Researcher: The target is a putative transcriptional regulator of the TetR family, from Corynebacterium, and the sequence used may be only one domain of it. The binder is a 76-residue minibinder. Every structure and every binding outcome we discuss comes from a structure prediction model; none is a laboratory measurement.

Target sequence: MEAMAHDYGSSREASNNYPRGTAATHSNESLSPKAAARRADILDAARKVFTTDGYHHTKLTKIAEVAGCSVGTLYTYFEDRQDLLMNVLASVEKDLNPTLDDSLLSIDDARATVIHSNREFVRFYANNAGAMNLVAQSSQFSPELADRQMQIAKQMVGRNRRMLEAMIAKSMIPPLEDVEYTAAAIAAMFTRFCHATFIQGFYEVTDENRDEIVERTIKTLSLMTFRMVGMEDTKPGEL
Starting binder: MDEFDYMFGSPAARAAAWAAYRRRRRKMRELHRLIRRGGGVDWLTPEEKELLRRASWEEDNDALDELIRILRRKLR

Structure prediction before any mutation:
């Protein structure tokens, strides 16, 4: 008897709604190149939808649609909604890290180096406000993300400290009484100002004025940085 | 409201949210342990799989509690 091979399709779909191999989805290293690429496509789609619609309003069907896959495919790569969010936020962190760690260049022109570093940070924040907002929202309900935000803040302070120490060693700025707290104060100023401006709407930022607001921010905060570290400009207008 | 409350919510509200998050994560770990003891997802009935989907992807705490209760009974 050749009964239809199929008439339990809906049972199969139900049995596939829960991800298998859930532990493997925590490590991209265990996946084939094809599976790793698909997982990356899902993460990119999830990041776009979460930052556009907000975490709590996002539907998995929208993520699947943007990724070009089924909802069932999402289940094979991620254990639950929180697991997906954690991986999206890790990708945001990865994009942010170059502005915080590896931008220390030859300190041959201290003003130019400071301005370049500040420009990269402010432009990243302005261009990724939705993602930065997602990070901020998530830390309020996730202790793991609050801890990650603290570690990112420590990385920023560390980068600022190393930059100041290099400038002191080259006699480009005078010795500072407390290099650590100076580095931390600079980081706090940039982070708080950018958050208020680009996320909280303290100033009205539109598509039309965004570049102007970004440049005003870079200029003003760079001047404050110079004053904090004793790097006074003997040639006005070089900013 | 001071600047830290504005950025992170009030300390009391944040502490409550973090406690709720930790409770949910503990329950999810327990649920996954029970499923493994039973033999994996294929051990679950279609109704139990739907509860699992709601618990995992809709963050439905009632579905989570109910499924844990069901699976503990099945494993006795």
């Amino acid at each position: 008897m050749e009964a239809m091979a199929h008439d339990y399709g809906s049972s199969r779909e139900a049995s596939n709604n829960y991800p298998r191999g859930t532990a493997a989805t925590h490590s991209n290293e265990s996946l084939s190149p094809k599976a790793a690429a698909r997982r990356a496509d899902i993460l990119d789609a999830a990041r776009k939808v979460f930052t556009t619609d907000g975490y709590h309003h996002t539907k998995l069907t929208k993520i699947a649609e943007v990724a070009g896959c089924s909802v069932g495919t999402l289940y094979t790569y991620f254990e639950d909604r929180q697991d997906l969010l954690m991986n999206v936020l890790a990708s945001v962190e990865k994009d942010l890290n170059p502005t915080l760690d590896d931008s220390l260049l030859s300190i041959d022109d201290a003003r130019a180096t400071v301005i370049h570093s500040n420009r990269e940070f402010v432009r990243f924040y302005a261009n990724n406000a939705g993602a930065m907002n997602l990070v901020a929202q998530s830390s309020q309900f996730s202790p793991e993300l609050a801890d990650r935000q603290m570690q990112i803040a420590k990385q920023m302070v560390g980068r600022n400290r190393r930059m100041l120490e290099a400038m002191i060693a080259k006699s480009m700025i005078p010795p500072l009484e407390d290099v650590e707290y100076t580095a931390a104060a600079i980081a706090a100023m940039f982070t708080r100002f950018c958050h208020a401006t680009f996320i909280q709407g303290f100033y009205e930022v539109t598509d039309e004025n965004r570049d102007e607001i970004v440049e005003r921010t870079i200029k003003t905060l760079s001047l404050m940085t110079f004053r904090m570290v004793g790097m006074e400009d003997t040639k006005p207008g070089e900013l | 409201m001071d600047e830290f409350d504005y950025m992170f919510g009030s300390p009391a509200a944040r502490a409550a949210a973090w406690a709720a998050y930790r409770r949910r994560r503990r329950k999810m770990r327990e649920l996954h342990r029970l499923i493994r003891r039973g033999g994996g997802v294929d051990w679950l009935t279609p109704e139990e799989k739907e509860l699992l989907r709601r618990a995992s992807w809709e963050e439905d705490n009632d579905a989570l509690d109910e499924l844990i209760r069901i699976l503990r009974r099945k494993l006795r």

Which part of the target does the binder face?

Modeller: Three stretches of the target form the site. One is a loop near the start of the chain, around Ser15 to Thr22, including Tyr18 and Pro19. The second runs from Tyr55 to Leu84 and carries Tyr75, Glu79, Asp80 and Arg81. The third spans Ser139 to Asp147, with Phe141, Pro143 and Glu144. So the surface mixes aromatic and nonpolar patches with a good deal of negative charge.

Researcher: And how does the starting binder sit on it?

Modeller: Mostly through helices 2 and 3. On helix 2, the binder's Trp18 hydrogen-bonds to the backbone of target Ser139 and Gln140 and lies against Phe141 and Pro143, while Tyr21 reaches Gln82, Pro143 and Glu144. At the end of helix 3, Trp57 fills a pocket lined by Leu60, Tyr75, Phe78 and Leu84. Helix 1 reaches further out, where Glu3 forms a salt bridge with Arg192. This design is the current lead until something beats it.

Researcher: Trial 1 is E3M + S56A, one mutation on helix 1 and one on helix 3. What happens?

Modeller: The pair is predicted to be harmless, about level with the start, so the current lead stays. Glu3 loses its salt bridge with Arg192, and Met3 only grazes Met150 and Ala153 in a shifted pose. Ala56 keeps what Ser56 had: contact with Asp80 and a backbone-to-backbone hydrogen bond with Arg81. The serine hydroxyl probably matters little here.

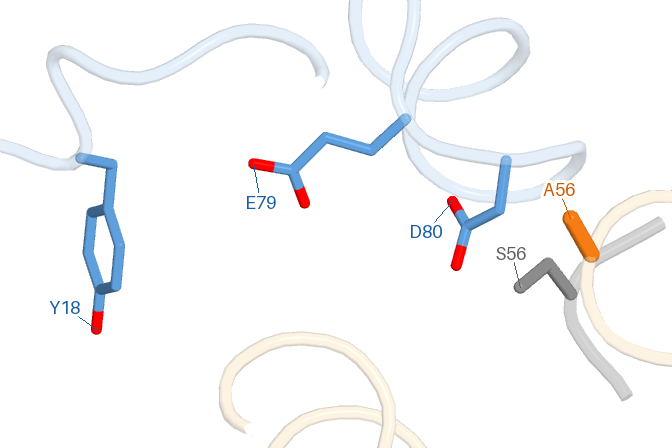
S56A in close-up, with the old side chain gray, the new one orange and target residues Tyr18, Glu79 and Asp80 blue. Only one of the repeated predictions is pictured each time, with dashes for its possible hydrogen bonds; the description keeps to bonds found in a majority of the models.

Researcher: Trial 2 is A17V + L52K, on helices 2 and 3. Does a charge at position 52 matter?

Modeller: Predicted binding is about the same, and the current lead is kept. Val17 still rests against Phe141, as Ala17 did. Leu52 had lain against Tyr18, whereas Lys52 finds no steady partner. The pose also shifts and the Glu3 salt bridge disappears, so the contacts don't show what balances these losses.

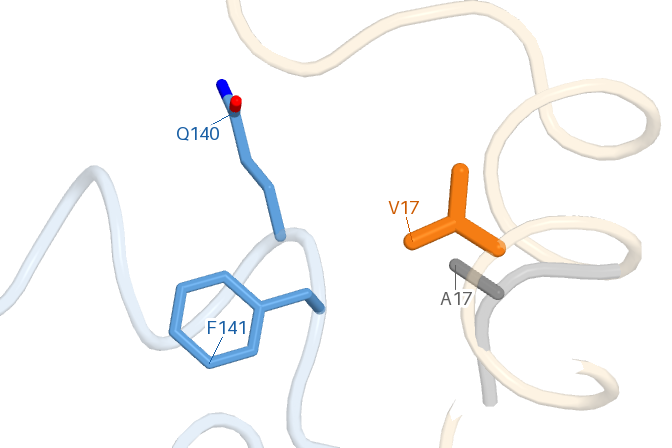
A17V in close-up, with target residues Gln140 and Phe141.

Researcher: Trial 3 is Y6F + K49R. Both are conservative swaps, on helices 1 and 3.

Modeller: They leave the prediction essentially unchanged, and neither is carried forward. Tyr6 sat against Gln200; after a shift in pose, Phe6 sits against His195 instead. Lys49 touched Ser15, a contact Arg49 doesn't keep. One aromatic ring has replaced another, which may be why so little changes.

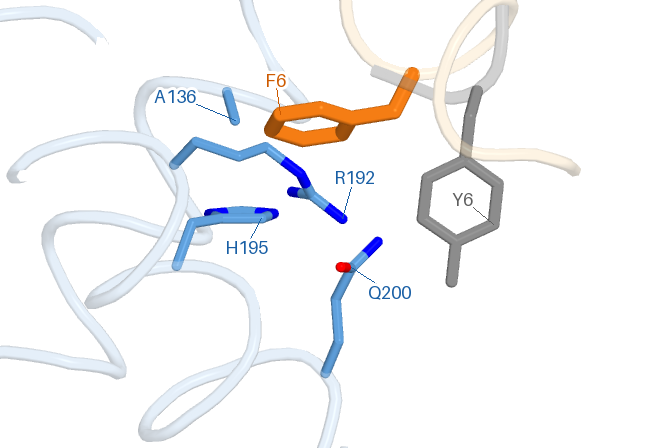
Y6F in close-up, with target residues Ala136, Arg192, His195 and Gln200.

Researcher: Trial 4 tests E3M alone. What is the Glu3 salt bridge worth?

Modeller: Little, it seems: the mutation comes out level in the prediction, and the lead doesn't change. Met3 has no steady contact in place of the bridge to Arg192, the pose moves, and Ser56 loses its touch on Asp80. An isolated charge pair at the edge of an interface may add little.

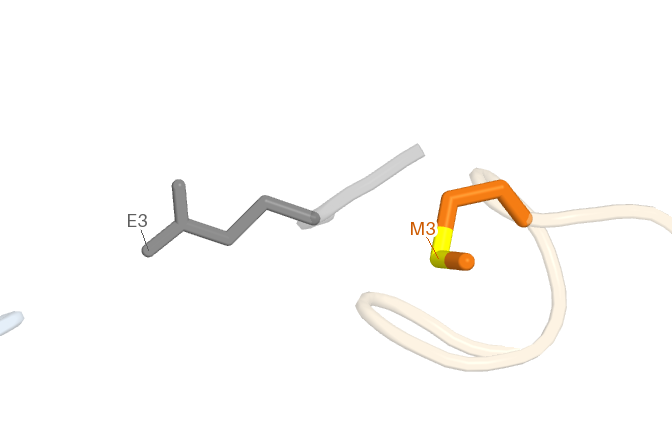
E3M in close-up, the old binder laid onto the new pose, with no target residue close enough to be drawn.

Researcher: Trial 5 is E3D + R25W. The first keeps the charge on a shorter side chain; the second puts a large aromatic on helix 2.

Modeller: That pair is predicted to bind more weakly, and the current lead stays. The model doesn't settle on a reliable pose, so there are no new contacts to read. In the lead, Arg25 only skims Asp80 and Gln82. Tryptophan removes a positive charge beside an acidic residue, a plausible cause, though E3D could share the blame.

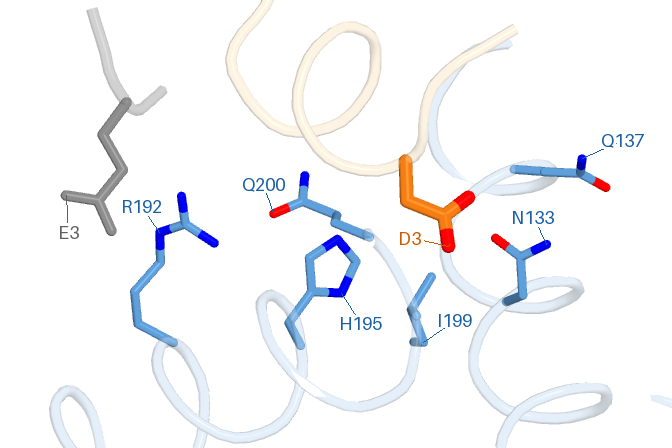
E3D in close-up, the variant laid onto the earlier design's pose, with target residues Asn133, Gln137, Arg192, His195, Ile199 and Gln200.

Researcher: Trial 6 is R22I + V41A, on helix 2 and in the loop that follows it.

Modeller: Nothing much changes in predicted strength, so neither mutation is kept. Arg22 had rested on Pro143, but Ile22 has no steady contact. Val41 lay against Tyr18, and the smaller Ala41 just reaches Ser15. Meanwhile the shifted pose gives Arg25 a salt bridge with Glu144, which may offset those losses.

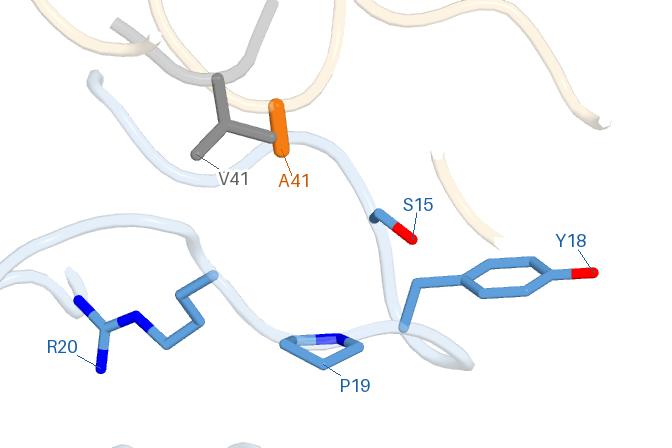
V41A in close-up, with target residues Ser15, Tyr18, Pro19 and Arg20.

Researcher: Trial 7 takes Y6F by itself.

Modeller: It is predicted to be harmless, and the current lead remains. Tyr6 leans on Gln200, while Phe6 makes only a light contact with Gln140. The lost hydroxyl had no hydrogen bond to the target in the lead, which fits the flat result.

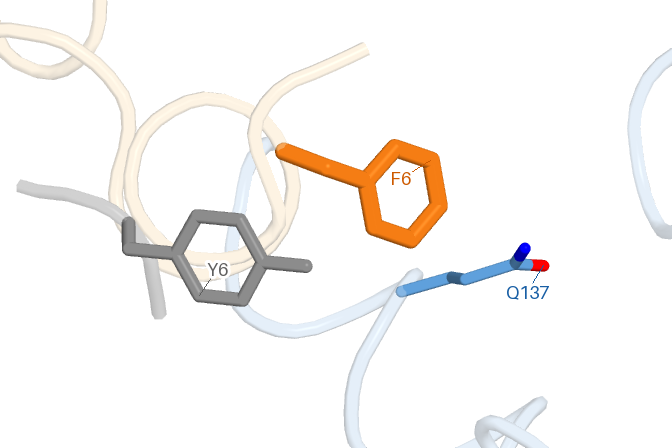
Y6F in close-up, the old binder laid onto the new pose, with target residue Gln137.

Researcher: Trial 8 is Y6F + K74R, the second of these near the end of helix 4.

Modeller: Again the prediction barely moves, and the lead is unchanged. Phe6 now brushes Gln200, the residue Tyr6 held more firmly. Neither Lys74 nor Arg74 has a steady target contact, so swapping one positive side chain for another out there has little to act on.

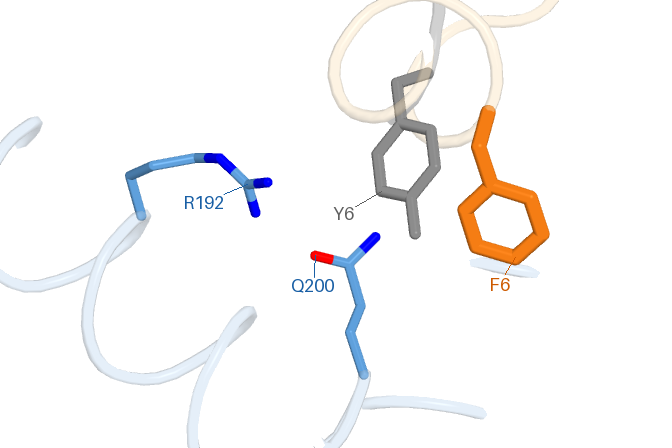
Y6F in close-up, with target residues Arg192 and Gln200.

Researcher: Trial 9 is M7I + S56E. Position 56 lies next to Asp80, and this gives it a negative charge.

Modeller: The pair comes out behind in the prediction, so the lead stays. No dependable pose emerges. Met7 had only light contact with Gln140 and Arg192, whereas Ser56 sat directly against Asp80. Glu56 would bring like charge there, which may explain the loss, but the trial doesn't separate it from M7I.

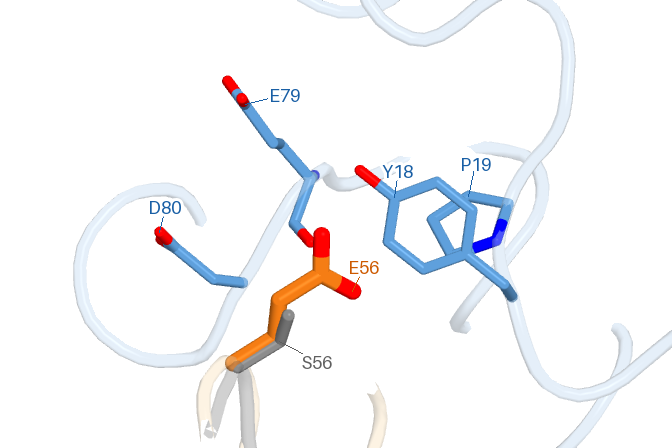
S56E in close-up, the variant laid onto the earlier design's pose, with target residues Tyr18, Pro19, Glu79 and Asp80.

Researcher: Trial 10 is E3F + Y6A, which moves the aromatic group along helix 1.

Modeller: Predicted binding holds about level, and the current lead is retained. The Glu3 bridge to Arg192 and the Tyr6 contact with Gln200 both go, and neither Phe3 nor Ala6 finds a steady replacement in the shifted pose. In this binding mode, the outer end of helix 1 seems to contribute little.

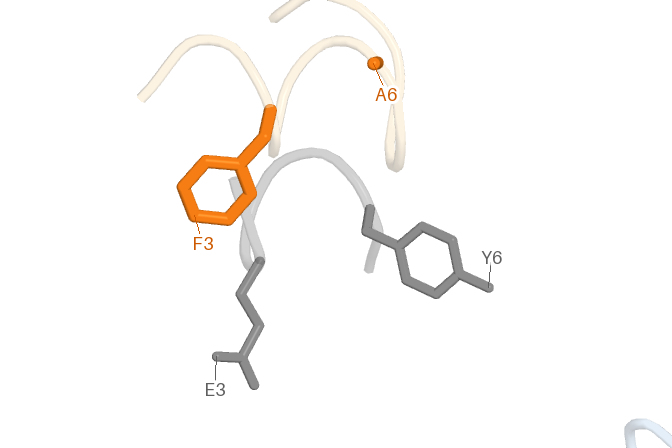
E3F + Y6A in close-up, the old binder laid onto the new pose, with no target residue close enough to be drawn.

Researcher: Trial 11 is R25Y alone, on helix 2.

Modeller: This one is predicted to diminish binding, and it isn't kept. The pose is unreliable, so only the old contacts help: Arg25 passes close to Asp80 and Gln82. Tyrosine has size and a hydroxyl but no positive charge to offer Asp80. With a single mutation, the loss belongs to this position.

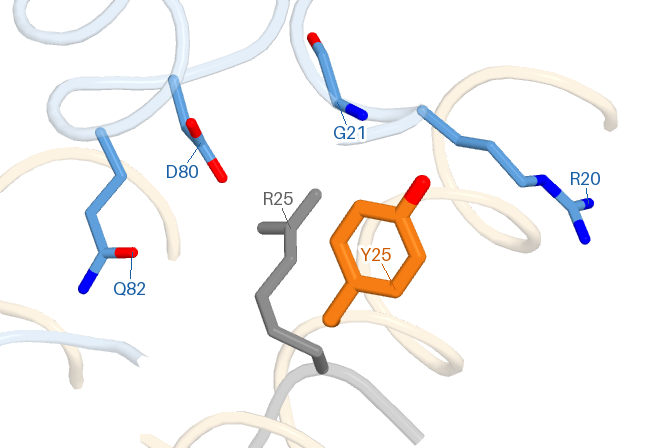
R25Y in close-up, with target residues Arg20, Gly21, Asp80 and Gln82.

Researcher: Trial 12 is W18M + L52G. What follows when both side chains shrink?

Modeller: Binding is predicted to be weaker, and the lead stays. Trp18 had hydrogen bonds to the backbone of Ser139 and Gln140 and broad contact with Phe141, Ser142, Pro143 and Ala146; Leu52 had Tyr18. The variant has no trustworthy pose. Methionine can't supply the hydrogen bonds, a likely cost, but L52G may contribute too.

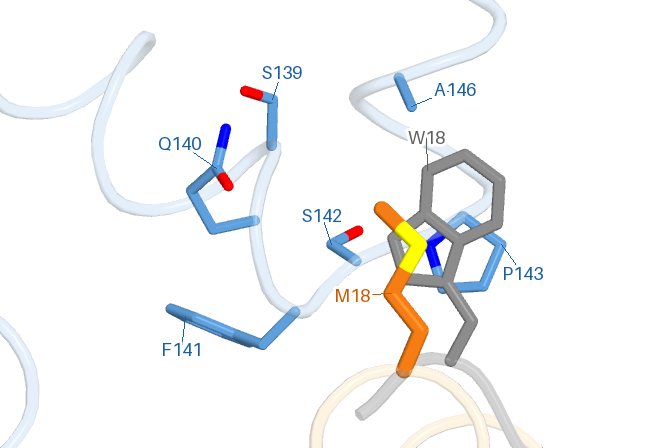
W18M in close-up, with target residues Ser139, Gln140, Phe141, Ser142, Pro143 and Ala146.

Researcher: Trial 13 is R22P + L52I. One puts a proline within helix 2; the other is a mild reshaping on helix 3.

Modeller: The pair is predicted to be harmful, and the current lead survives. Arg22 had touched Pro143 and Leu52 had touched Tyr18, but the variant's pose is too uncertain to show what replaces them. Proline tends to disrupt helices, so it is the likelier cause, though not an isolated one.

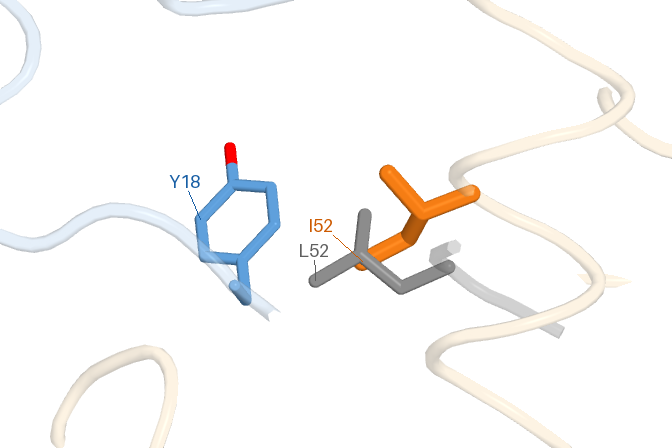
L52I in close-up, the variant laid onto the earlier design's pose, with target residue Tyr18.

Researcher: Trial 14 is R22I + S56A. Both mutations have appeared before, with other partners.

Modeller: Together they are predicted to bind more tightly, a plain gain, and this design becomes the current lead. Ala56 touches Tyr75 as well as Asp80 and keeps the backbone hydrogen bond with Arg81. Ile22 has no steady contact, and the Glu3 salt bridge is lost as the pose shifts. A small nonpolar residue suits the spot beside Tyr75, but the contacts don't fully explain the gain or divide the credit.

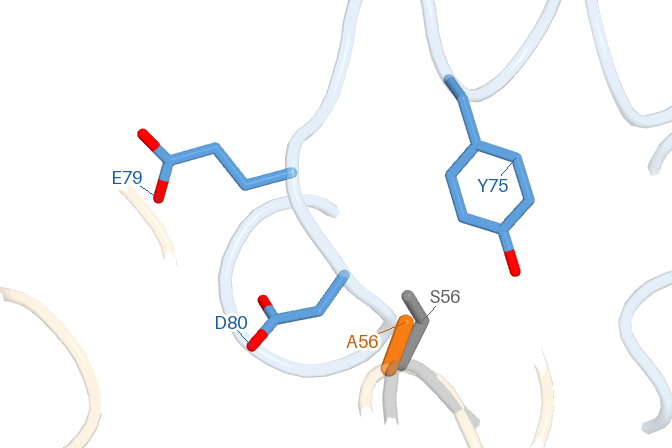
S56A in close-up, the old binder laid onto the new pose, with target residues Tyr75, Glu79 and Asp80.

Researcher: Trial 15 builds on that lead with Y21H + A56H, two histidines.

Modeller: It falls far behind in the prediction, so the lead from trial 14 stands. There, Tyr21 rests on Gln82, and Ala56 sits against Tyr75 and Asp80. With both histidines, no pose can be trusted. Histidine is much bulkier than alanine and may not fit at 56, though Y21H could also be at fault.

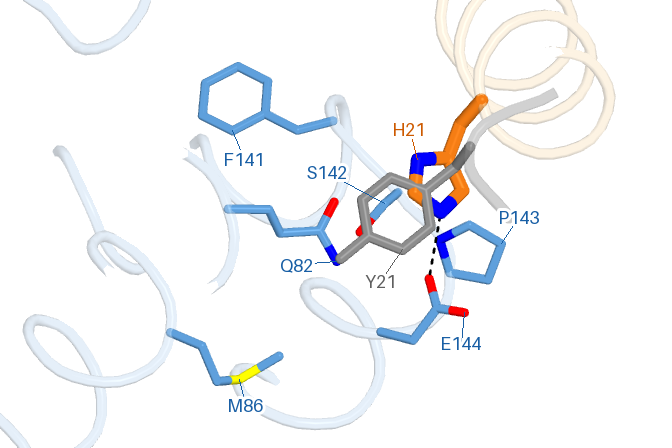
Y21H in close-up, with target residues Gln82, Met86, Phe141, Ser142, Pro143 and Glu144.

Researcher: Trial 16 is W18K + Y21D. Two aromatics on helix 2 give way to opposite charges.

Modeller: The pair is predicted to boost binding by a large margin and becomes the current lead. Trp18 had rested on Pro143 and Glu144; Lys18 keeps Pro143 and gains a salt bridge with Asp147. Tyr21 had only Gln82, whereas Asp21 hydrogen-bonds to Tyr18, Gln82 and the backbone of Glu144, despite lying near that residue's like charge. The pose shifts, Ile22 now meets Asn16, Asn17 and Tyr18, and Glu59 loses its hydrogen bond to Tyr55. The new polar and charged partners probably help, but the two mutations can't be ranked.

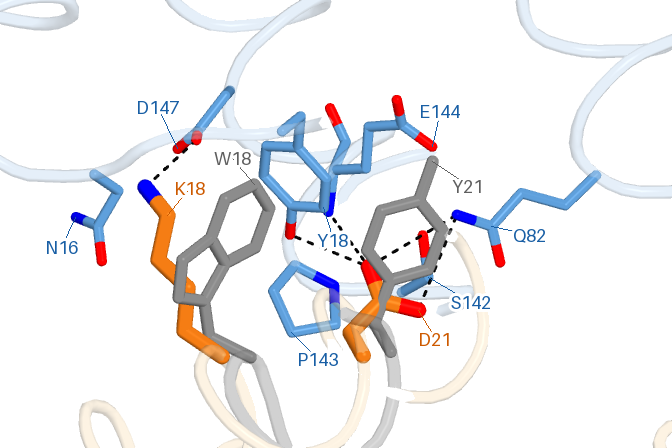
W18K + Y21D in close-up, with target residues Asn16, Tyr18, Gln82, Ser142, Pro143, Glu144 and Asp147.

Researcher: Trial 17 brings back E3M, now on this new lead.

Modeller: This time it comes out plainly ahead in the prediction and is carried forward. Glu3 has no steady contact in this pose, while Met3 lies against Gln140, Phe141, Ser142 and Pro143. Tyr6 also gains Pro143, and Glu59 a salt bridge with Arg81. A nonpolar side chain suits Phe141 and Pro143. The same mutation was neutral in trial 4, where Met3 reached neither.

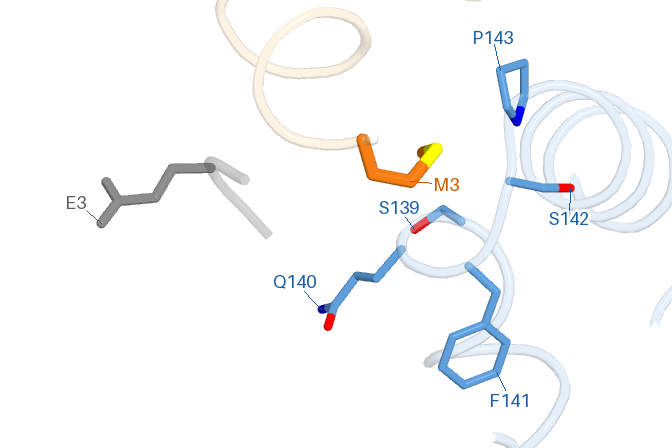
E3M in close-up, the old binder laid onto the new pose, with target residues Ser139, Gln140, Phe141, Ser142 and Pro143.

Researcher: Trial 18 is R25N + A56Y: a neutral side chain on helix 2 and a large one on helix 3.

Modeller: The prediction drops sharply, and the current lead stays. In that lead, Arg25 has salt bridges with Glu79, Asp80 and Glu144 and also touches Tyr18, Pro19 and Gln82. Asparagine can't replace that charge, and tyrosine may crowd the place where Ala56 meets Tyr75 and Asp80. The variant lacks a credible pose, and the two effects can't be separated.

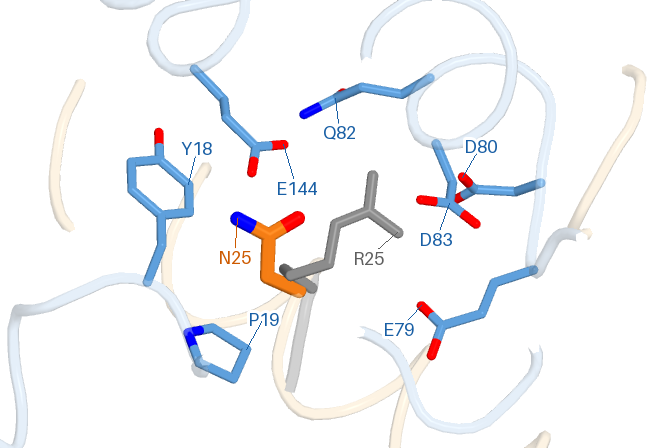
R25N in close-up, the variant laid onto the earlier design's pose, with target residues Tyr18, Pro19, Glu79, Asp80, Gln82, Asp83 and Glu144.

Researcher: So which design is the overall best?

Modeller: The one from trial 17, which carries E3M, W18K, Y21D, R22I and S56A. It is predicted to bind far more tightly than the start.

Best design: MDMFDYMFGSPAARAAAKAADIRRRRKMRELHRLIRRGGGVDWLTPEEKELLRRAAWEEDNDALDELIRILRRKLR

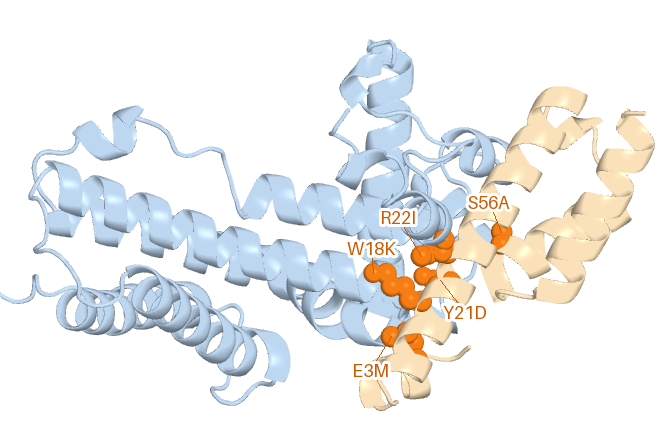
The whole complex, with the target pale blue, the binder pale orange and the side chains that differ from the start shown as orange spheres.

Researcher: What does this target want from a binder?

Modeller: Above all, the predictions favor positive charge on helix 2, facing the target's acidic residues. Arg25 is the clearest case: tryptophan, tyrosine and asparagine all come out behind there, and tyrosine does so alone. Arg24 and Arg29 also form salt bridges, with Asp80 and Glu79, and Arg26 hydrogen-bonds to the backbone of Ala14 and Asn17, but none of these three is ever varied.

At 18 and 21, lysine and aspartate are favored as a pair; their separate shares are unknown. Asp21 shows that a negative side chain can be accommodated near Glu144 when it has hydrogen-bonding partners. At 22, isoleucine is acceptable and gains contacts in the better pose, while proline is a poor prospect.

Position 56 favors something small. Alanine is neutral or part of a gain, while glutamate, histidine and tyrosine each appear only in losing pairs. Position 3 favors methionine once the pose brings it to Phe141 and Pro143; before that, its identity hardly matters. Trp57 fills its pocket throughout and has a backbone hydrogen bond to Arg81, so keeping it is sensible, though it is untested.

Researcher: And what should a designer avoid?

Modeller: The predictions argue against removing the charge at 25, and they give reason for caution about bulk or negative charge at 56 and proline within helix 2. Position 52 remains unclear: lysine is tolerated in one pair, while glycine and isoleucine sit in losing ones. It also pays to retest a neutral mutation after the pose changes, as E3M shows.